The target is L-2-amino-thiazoline-4-carboxylic acid hydrolase from Alphaproteobacteria.

Target sequence: MDDFRKLLRDAMKSRAMVYEAAFDEMRKEIGDGKAREIMARTIYRRGAAIAHNFAPHAPADLAGLRDAFLKFIPDAEAQFGPEVVRCTDEVLEIRFHTCPLKEAWMEAKLPVETVETLCELAGSVDKGTFETAGFDIEVDTWKPGRSTCCHLTITPGRPAPAAAL

Starting binder sequence: SELRRRTDELARQFEAETDPERRLILAANAMIGYKADGDHIKGSEMYDAFAEAAEAVGSNPLILAHGRRIADAYLLYV

Predicted structure:
């Protein structure tokens, strides 16, 4: 990876290590269940804040959403390796082949169960983004033994209320 | 907004510019402007434009200097 691309990836890894530290400190103080709940809600809220980038495609323009999402990812191929598995009027499925966040946690030699948990919590960003934009989404995050990272399955959301006359 | 108008001007200057070093700087500045404006799609497109300009410049200290600026802007506005 080129030196300047590594600077971008290192910035994402820095954020990943803040997530790990915050989760671990909260887990110690208020227990695993409450720590998970707060972290997931925090990361969801972050995703909701950027949903406006995708709202023009809601509730059903999945091809437009695909194109916008791929453009949204800086240096997408190098940083995340996104693959559009399928894109129809009914479903958009995207698979990510790498993730800087997971990479940072693996490099820190965290237990694989901890990395799985952090990936699950980080996946809340996609729920926050696409639910707030007006879509339905299922996020299937990395698990030990899996070669790929997140799999996103996005389906049309409910229609907007009818416009007033 | 004034930020958006200034940023769109930087992107227009990038399209007209032929000097690889000037294109590198214009792309970085436009990327930062779009991210600050909340247009993350155009911001990422300008990151890709920066990467293209870096290939054209070759070996140059400006690539890492501005690469740090845009990586920091990504952290700040993501």
């Amino acid at each position: 990876m080129d030196d300047f691309r590594k600077l971008l990836r290192d910035a994402m890894k820095s954020r990943a290590m803040v997530y790990e530290a915050a989760f671990d400190e909260m887990r110690k103080e208020i227990g695993d269940g409450k720590a998970r709940e707060i972290m997931a809600r925090t990361i969801y809220r972050r995703g909701a804040a950027i949903a406006h980038n995708f709202a023009p495609h809601a509730p059903a323009d999945l091809a437009g959403l695909r194109d916008a999402f791929l453009k949204f990812i800086p240096d997408a191929e190098a940083q995340f390796g996104p693959e559009v598995v399928r894109c129809t009027d009914e479903v958009l499925e995207i698979r990510f082949h790498t993730c800087p966040l997971k990479e940072a946690w693996m490099e820190a030699k965290l237990p694989v169960e901890t990395v799985e948990t952090l990936c699950e919590l980080a996946g809340s960003v996609d729920k926050g983004t696409f639910e707030t934009a007006g879509f339905d989404i299922e996020v299937d995050t990395w698990k030990p033994g899996r070669s790929t990272c997140c799999h996103l399955t996005i389906t049309p959301g409910r229609p907007a209320p009818a416009a007033a006359l | 907004s004034e930020l958006r108008r200034r940023t769109d001007e930087l992107a227009r200057q990038f399209e007209a510019e032929t000097d690889p070093e000037r294109r590198l700087i214009l792309a970085a500045n436009a990327m930062i402007g779009y991210k600050a404006d909340g247009d993350h799609i155009k911001g990422s497109e300008m990151y890709d434009a920066f990467a293209e300009a870096a290939e054209a410049v070759g070996s140059n200290p400006l690539i890492l200097a501005h690469g740090r600026r845009i990586a920091d802007a990504y952290l700040l506005y993501v």

All structures and effects on binding described here are computational predictions, not measurements.

The first mutant carries Leu76Lys, and its predicted affinity decreases relative to the starting design. Neither side chain at this helix 4 position keeps contact with the target. Elsewhere, new hydrogen bonds appear, while binder His40 and Tyr47 lose their packing against target Ile50 and Asp75, respectively. These mixed changes offer no clear explanation, and the starting design remains the current lead.

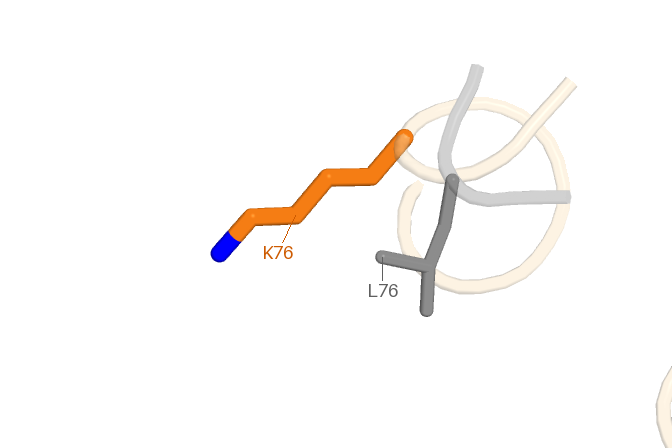
Leu76Lys, with the old side chain in gray and the new one in orange; target residues, otherwise blue, are too distant to appear. Dashes in these pictures mark polar contacts in a single prediction; the description keeps to bonds found in a majority of the models.

In the Leu75Val mutant, predicted recognition of the target is better. The smaller valine in helix 4 still rests on target Ala11. Binder Ala71 now reaches target Leu8, and the backbones of binder Gly38 and Val78 gain hydrogen bonds to target Asn53 and Arg15, respectively. A shorter side chain may let the binder settle closer in this setting. This mutant becomes the current lead.

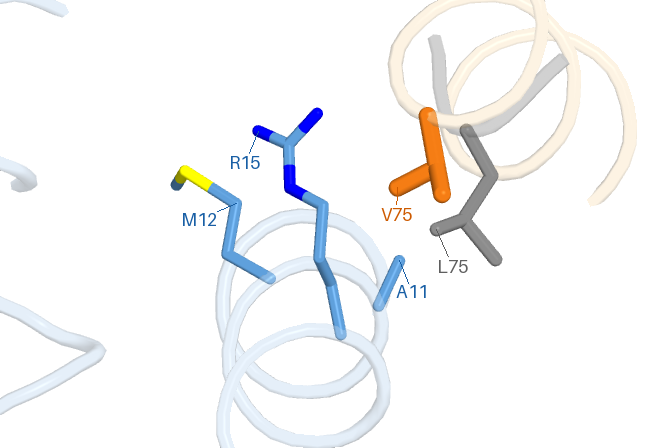
Leu75Val beside target Ala11, Met12 and Arg15.

Asp48Glu is expected to leave the binder far less able to bind. Asp48, in helix 3, hydrogen-bonds to the backbone of target Asp75. Glutamate, one carbon longer, loses that bond and has its negative charge near that of Asp75, probably an uncompensated repulsion. Binder Ser44 and Tyr47 also lose contact with target Pro74. Asp48 stays.

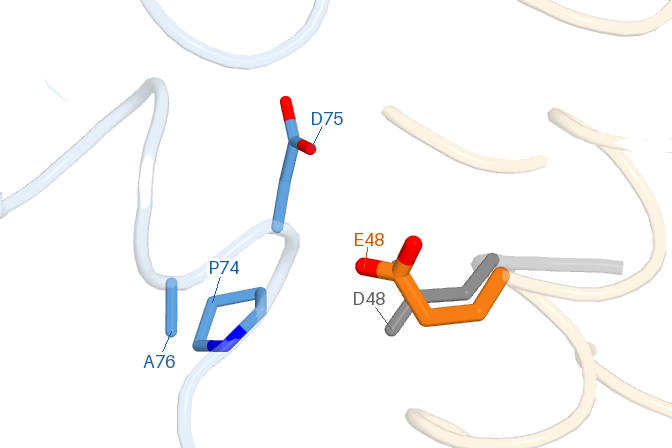
Asp48Glu beside target Pro74, Asp75 and Ala76.

When introduced into the current lead, Asp48Asn impairs predicted binding. Asparagine keeps the hydrogen bond to the backbone of target Asp75, and removing a negative charge near an acid might seem helpful. The contacts do not explain the loss, and the mutation is dropped.

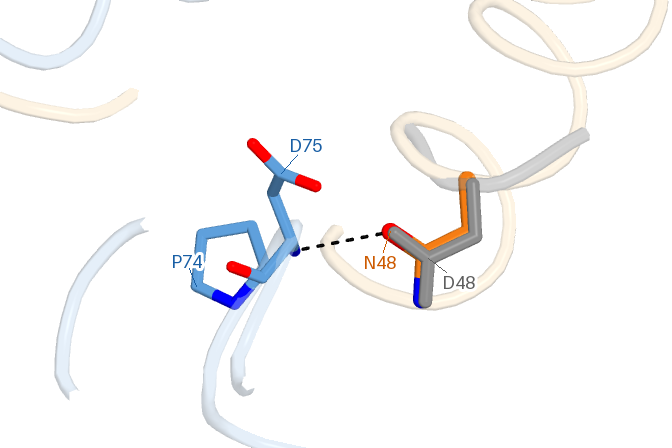
Asp48Asn with target Pro74 and Asp75.

Arg68Asp shifts computed binding sharply for the worse. Arg68, in helix 4, lies against target Leu7, a contact that suits the long hydrocarbon stem of arginine better than a short carboxylate. However, the mutant cannot be placed reliably on the target, so its contacts are unknown and this explanation is tentative. Arg68 is retained.

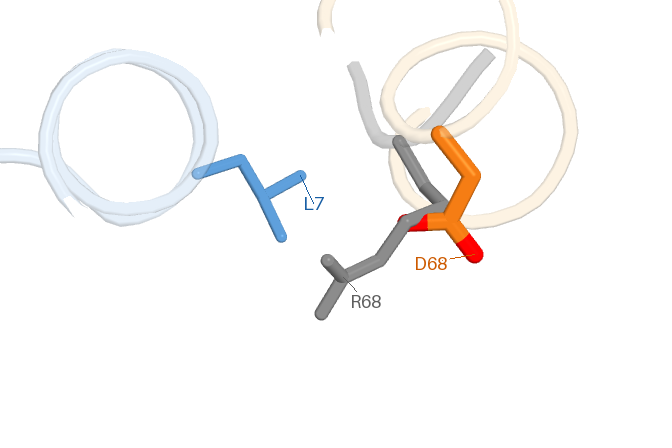
Arg68Asp with target Leu7.

With Leu76Lys, now tried alongside Val75, the predicted affinity rises. Position 76 again makes no lasting target contact with either side chain, and the backbone of binder Val78 loses its hydrogen bond to target Arg15, so the contacts do not account for the gain. Notice that one mutation can score differently in two nearly identical backgrounds. The current lead now carries Leu75Val and Leu76Lys.

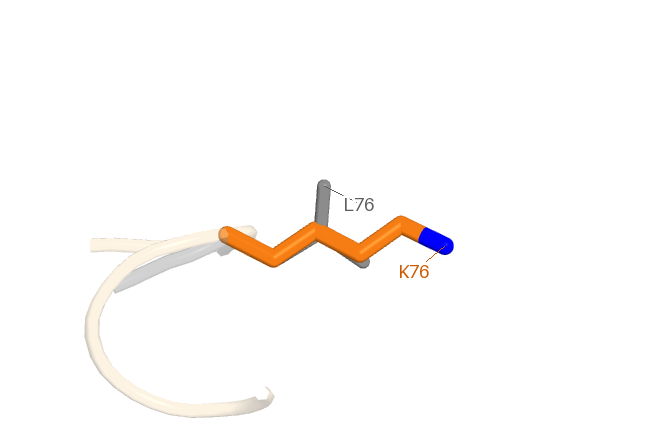
Leu76Lys, with no target residue near enough to be drawn.

The next mutant adds Lys35Tyr, and modelled affinity increases relative to the current lead. In helix 2, lysine only grazes target Phe72, and tyrosine only grazes target Pro74. The benefit may therefore be indirect: binder His40 gains a hydrogen bond to target Asn53 and binder Val78 packs against Phe72, although binder Gly38 loses its bond to Asn53. Lys35Tyr joins the current lead.

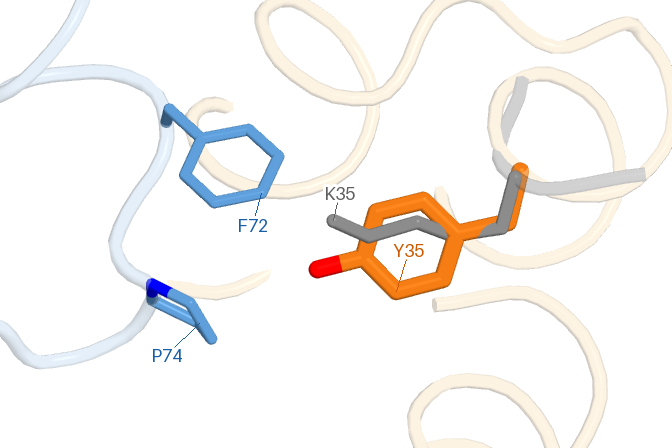
Lys35Tyr near target Phe72 and Pro74.

In the Tyr35Phe mutant, predicted recognition is poorer. Removing the hydroxyl also removes the faint contact with target Pro74. The ring alone is apparently insufficient, and the polar tip of tyrosine may help to position it. Tyr35 stays.

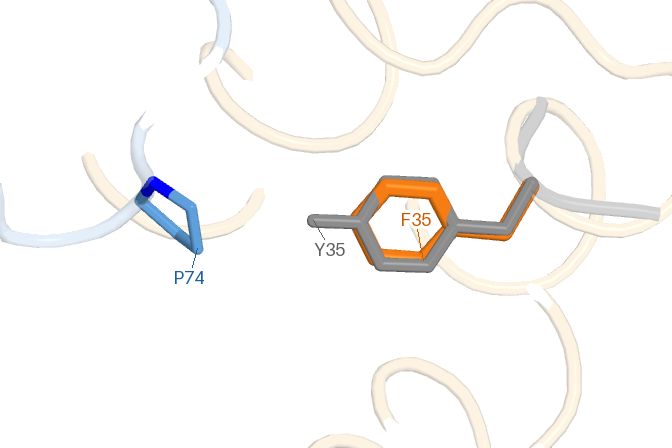
Tyr35Phe with target Pro74.

Tyr47Trp is expected to leave the binder about as able to bind as before. Tyr47, in helix 3, lies against target Leu8, Pro74 and Asp75. The larger tryptophan keeps these partners and adds target Phe4 and Arg5, but binder Ala71 loses contact with Leu8. The gains and the loss may cancel, and the current lead keeps tyrosine.

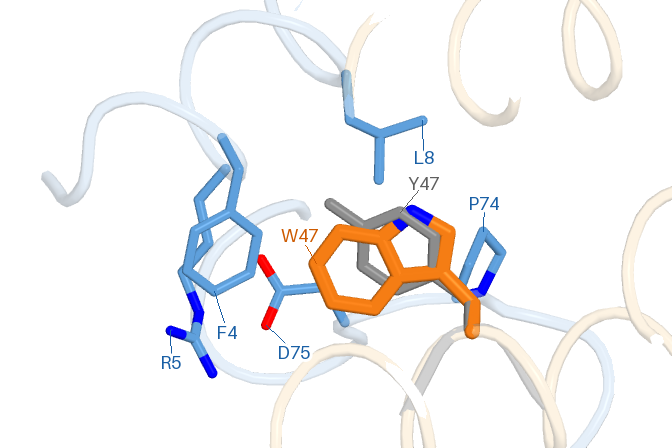
Tyr47Trp among target Phe4, Arg5, Leu8, Pro74 and Asp75.

Introducing His40Lys severely impairs predicted binding. His40, in helix 3, fits against target Ile50, Asn53 and Phe72, and hydrogen-bonds to Asn53 through both backbone and side chain. Lysine keeps Ile50 and Phe72 but loses Asn53, and brings a positive charge close to target Arg46. Neighboring binder residues Gly38 and Ile41 lose contacts too. Repulsion and lost bonds probably outweigh a new hydrogen bond from binder Tyr74 to target Arg15. His40 is retained.

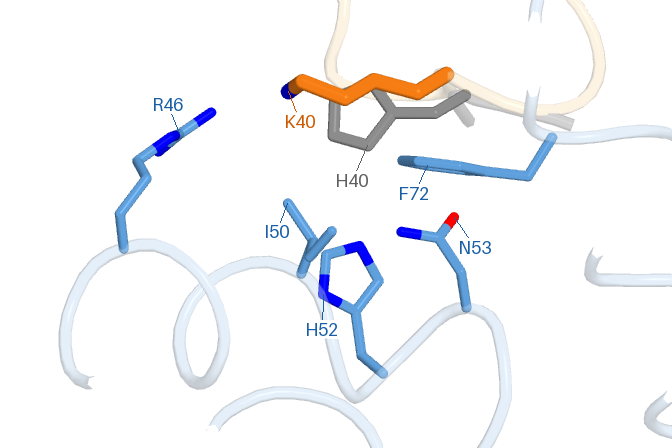
His40Lys among target Arg46, Ile50, His52, Asn53 and Phe72.

Gly38Ser, placed in the current lead, shifts computed binding unfavorably. This loop residue keeps its backbone hydrogen bond to target His52, but binder His40 loses its packing and side-chain hydrogen bond with target Asn53. New bonds from binder Ser44 to the target backbone do not appear to compensate. Glycine may permit a loop shape that seats His40 well, and it stays.

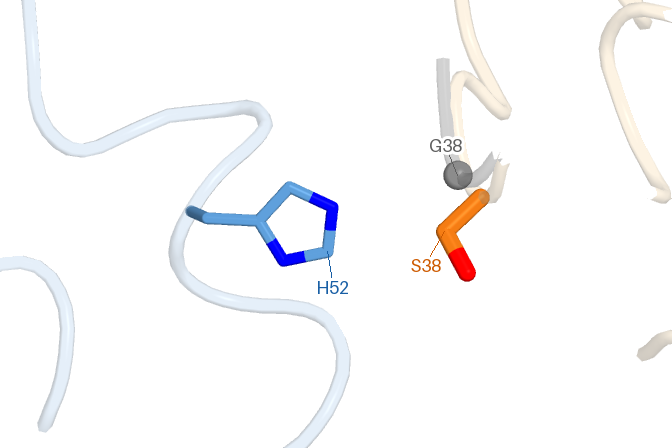
Gly38Ser beside target His52.

With Ile63Ala, predicted affinity stays about where it was. Isoleucine in helix 4 rests on target Phe4, whereas alanine scarcely reaches it, and binder Leu64 loses its Phe4 contact as well. This side of the packing around Phe4 seems to contribute little. The current lead is unchanged.

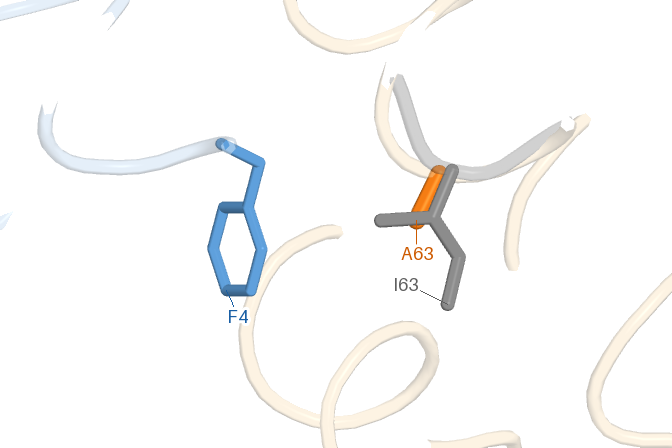
Ile63Ala beside target Phe4.

The Arg6Glu mutant roughly matches the current lead in modelled affinity. Neither residue at this helix 1 position holds a contact with the target, which probably explains why even a charge reversal is tolerated. The mutation is not carried forward.

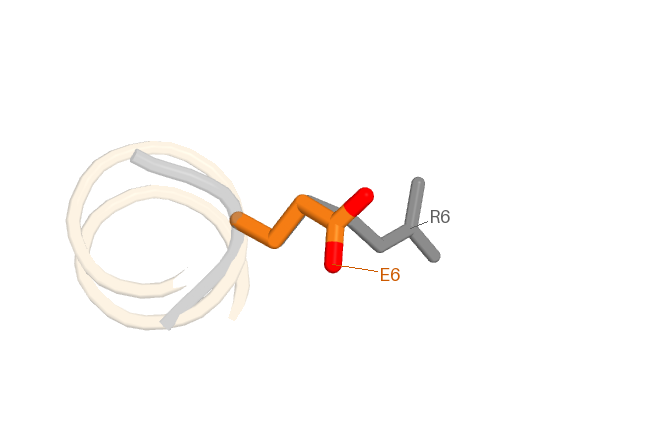
Arg6Glu, with no target residue close enough to show.

In the Ser44Met mutant, predicted recognition is much poorer. Both side chains at this helix 3 position touch target Phe72 and Pro74, but only serine hydrogen-bonds to the Phe72 backbone. With methionine, binder Tyr47 also loses Pro74, binder Asp48 loses its bond to target Asp75, and a salt bridge between binder Glu55 and target Arg5 breaks. The extra bulk may push the helix away. Ser44 stays.

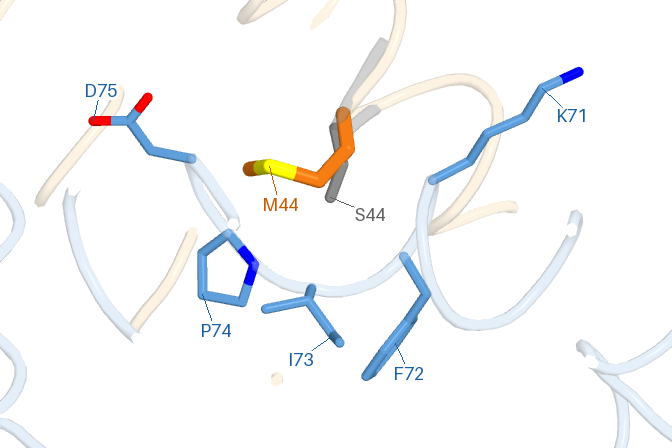
Ser44Met against target Lys71, Phe72, Ile73, Pro74 and Asp75.

Leu64Ser is expected to leave the binder about equally able to bind. Leucine in helix 4 contacts target Asp3 and Phe4, while the small, polar serine merely brushes target Leu7. As at position 63, the hydrophobic contact appears dispensable. With nothing gained, the current lead keeps Leu64.

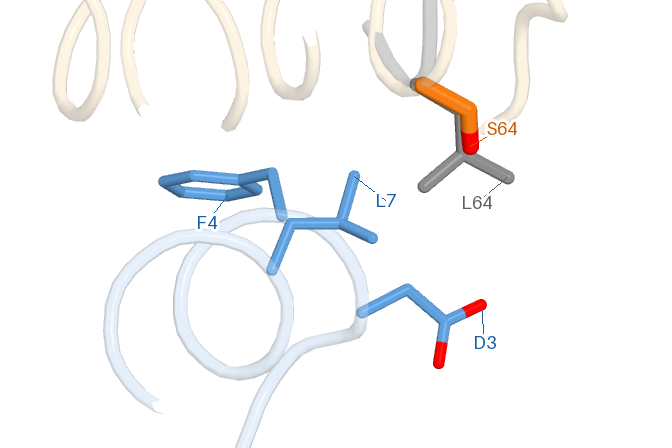
Leu64Ser near target Asp3, Phe4 and Leu7.

When introduced into the current lead, the reversion Val75Leu has essentially no effect on predicted binding. Both residues touch target Ala11 and make a backbone hydrogen bond to target Arg15. Leucine adds packing against Arg15, while binder Ala71 loses target Leu8. The earlier advantage of valine thus seems to depend on the surrounding sequence. Val75 is kept.

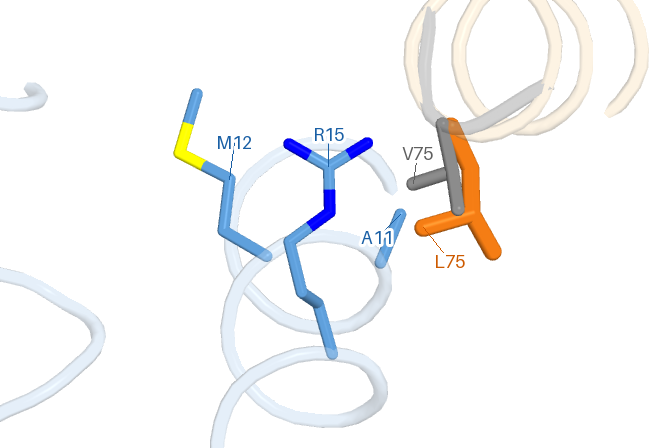
Val75Leu beside target Ala11, Met12 and Arg15.

Ala51Trp causes a large unfavorable shift in computed binding. Alanine in helix 3 sits against target Phe4, and tryptophan additionally reaches target Asp2 and Arg5. Along the same helix, however, Glu45 loses target Lys71, Ala54 loses Phe4, and Glu55 loses its salt bridge to Arg5. The large ring probably acts as a wedge, and the mutation is discarded.

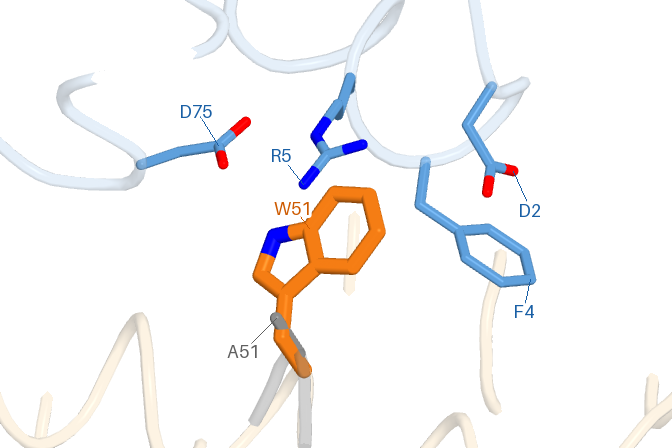
Ala51Trp among target Asp2, Phe4, Arg5 and Asp75.

The best design overall combines Lys35Tyr, Leu75Val and Leu76Lys, and is predicted to bind far better than the starting design.

Final binder sequence: SELRRRTDELARQFEAETDPERRLILAANAMIGYYADGDHIKGSEMYDAFAEAAEAVGSNPLILAHGRRIADAYVKYV

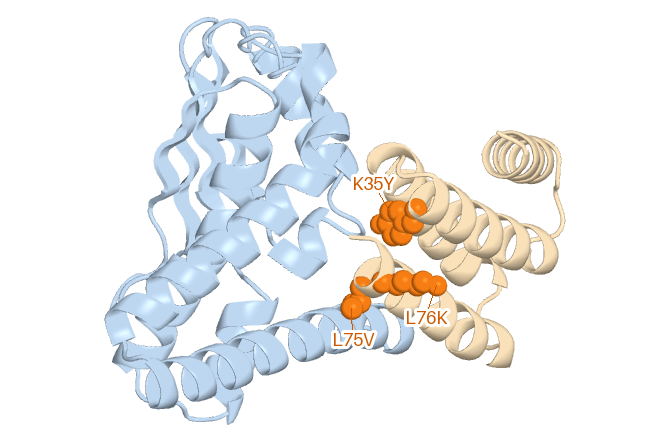
The final complex, with the target in pale blue, the binder in pale orange, and the Lys35Tyr, Leu75Val and Leu76Lys side chains as orange spheres.

For this target, the predictions favor a binder whose helix 3 lies close along target Phe72 to Asp75 and against target Phe4. On the binder, that means histidine at 40 to bond with target Asn53, a small serine at 44 and a short aspartate at 48 to bond with the target backbone, and a small alanine at 51. Glycine suits loop position 38, and either tyrosine or tryptophan serves at 47.

In helix 4, the predictions favor Arg68 against target Leu7 and valine or leucine at 75 against target Ala11, while positions 63 and 64 each tolerate a smaller residue. Binder Tyr35 and Lys76 help with little or no direct contact, the latter depending on background. The changes to avoid are bulk at 44 or 51, lysine at 40 near target Arg46, glutamate or asparagine at 48, and aspartate at 68.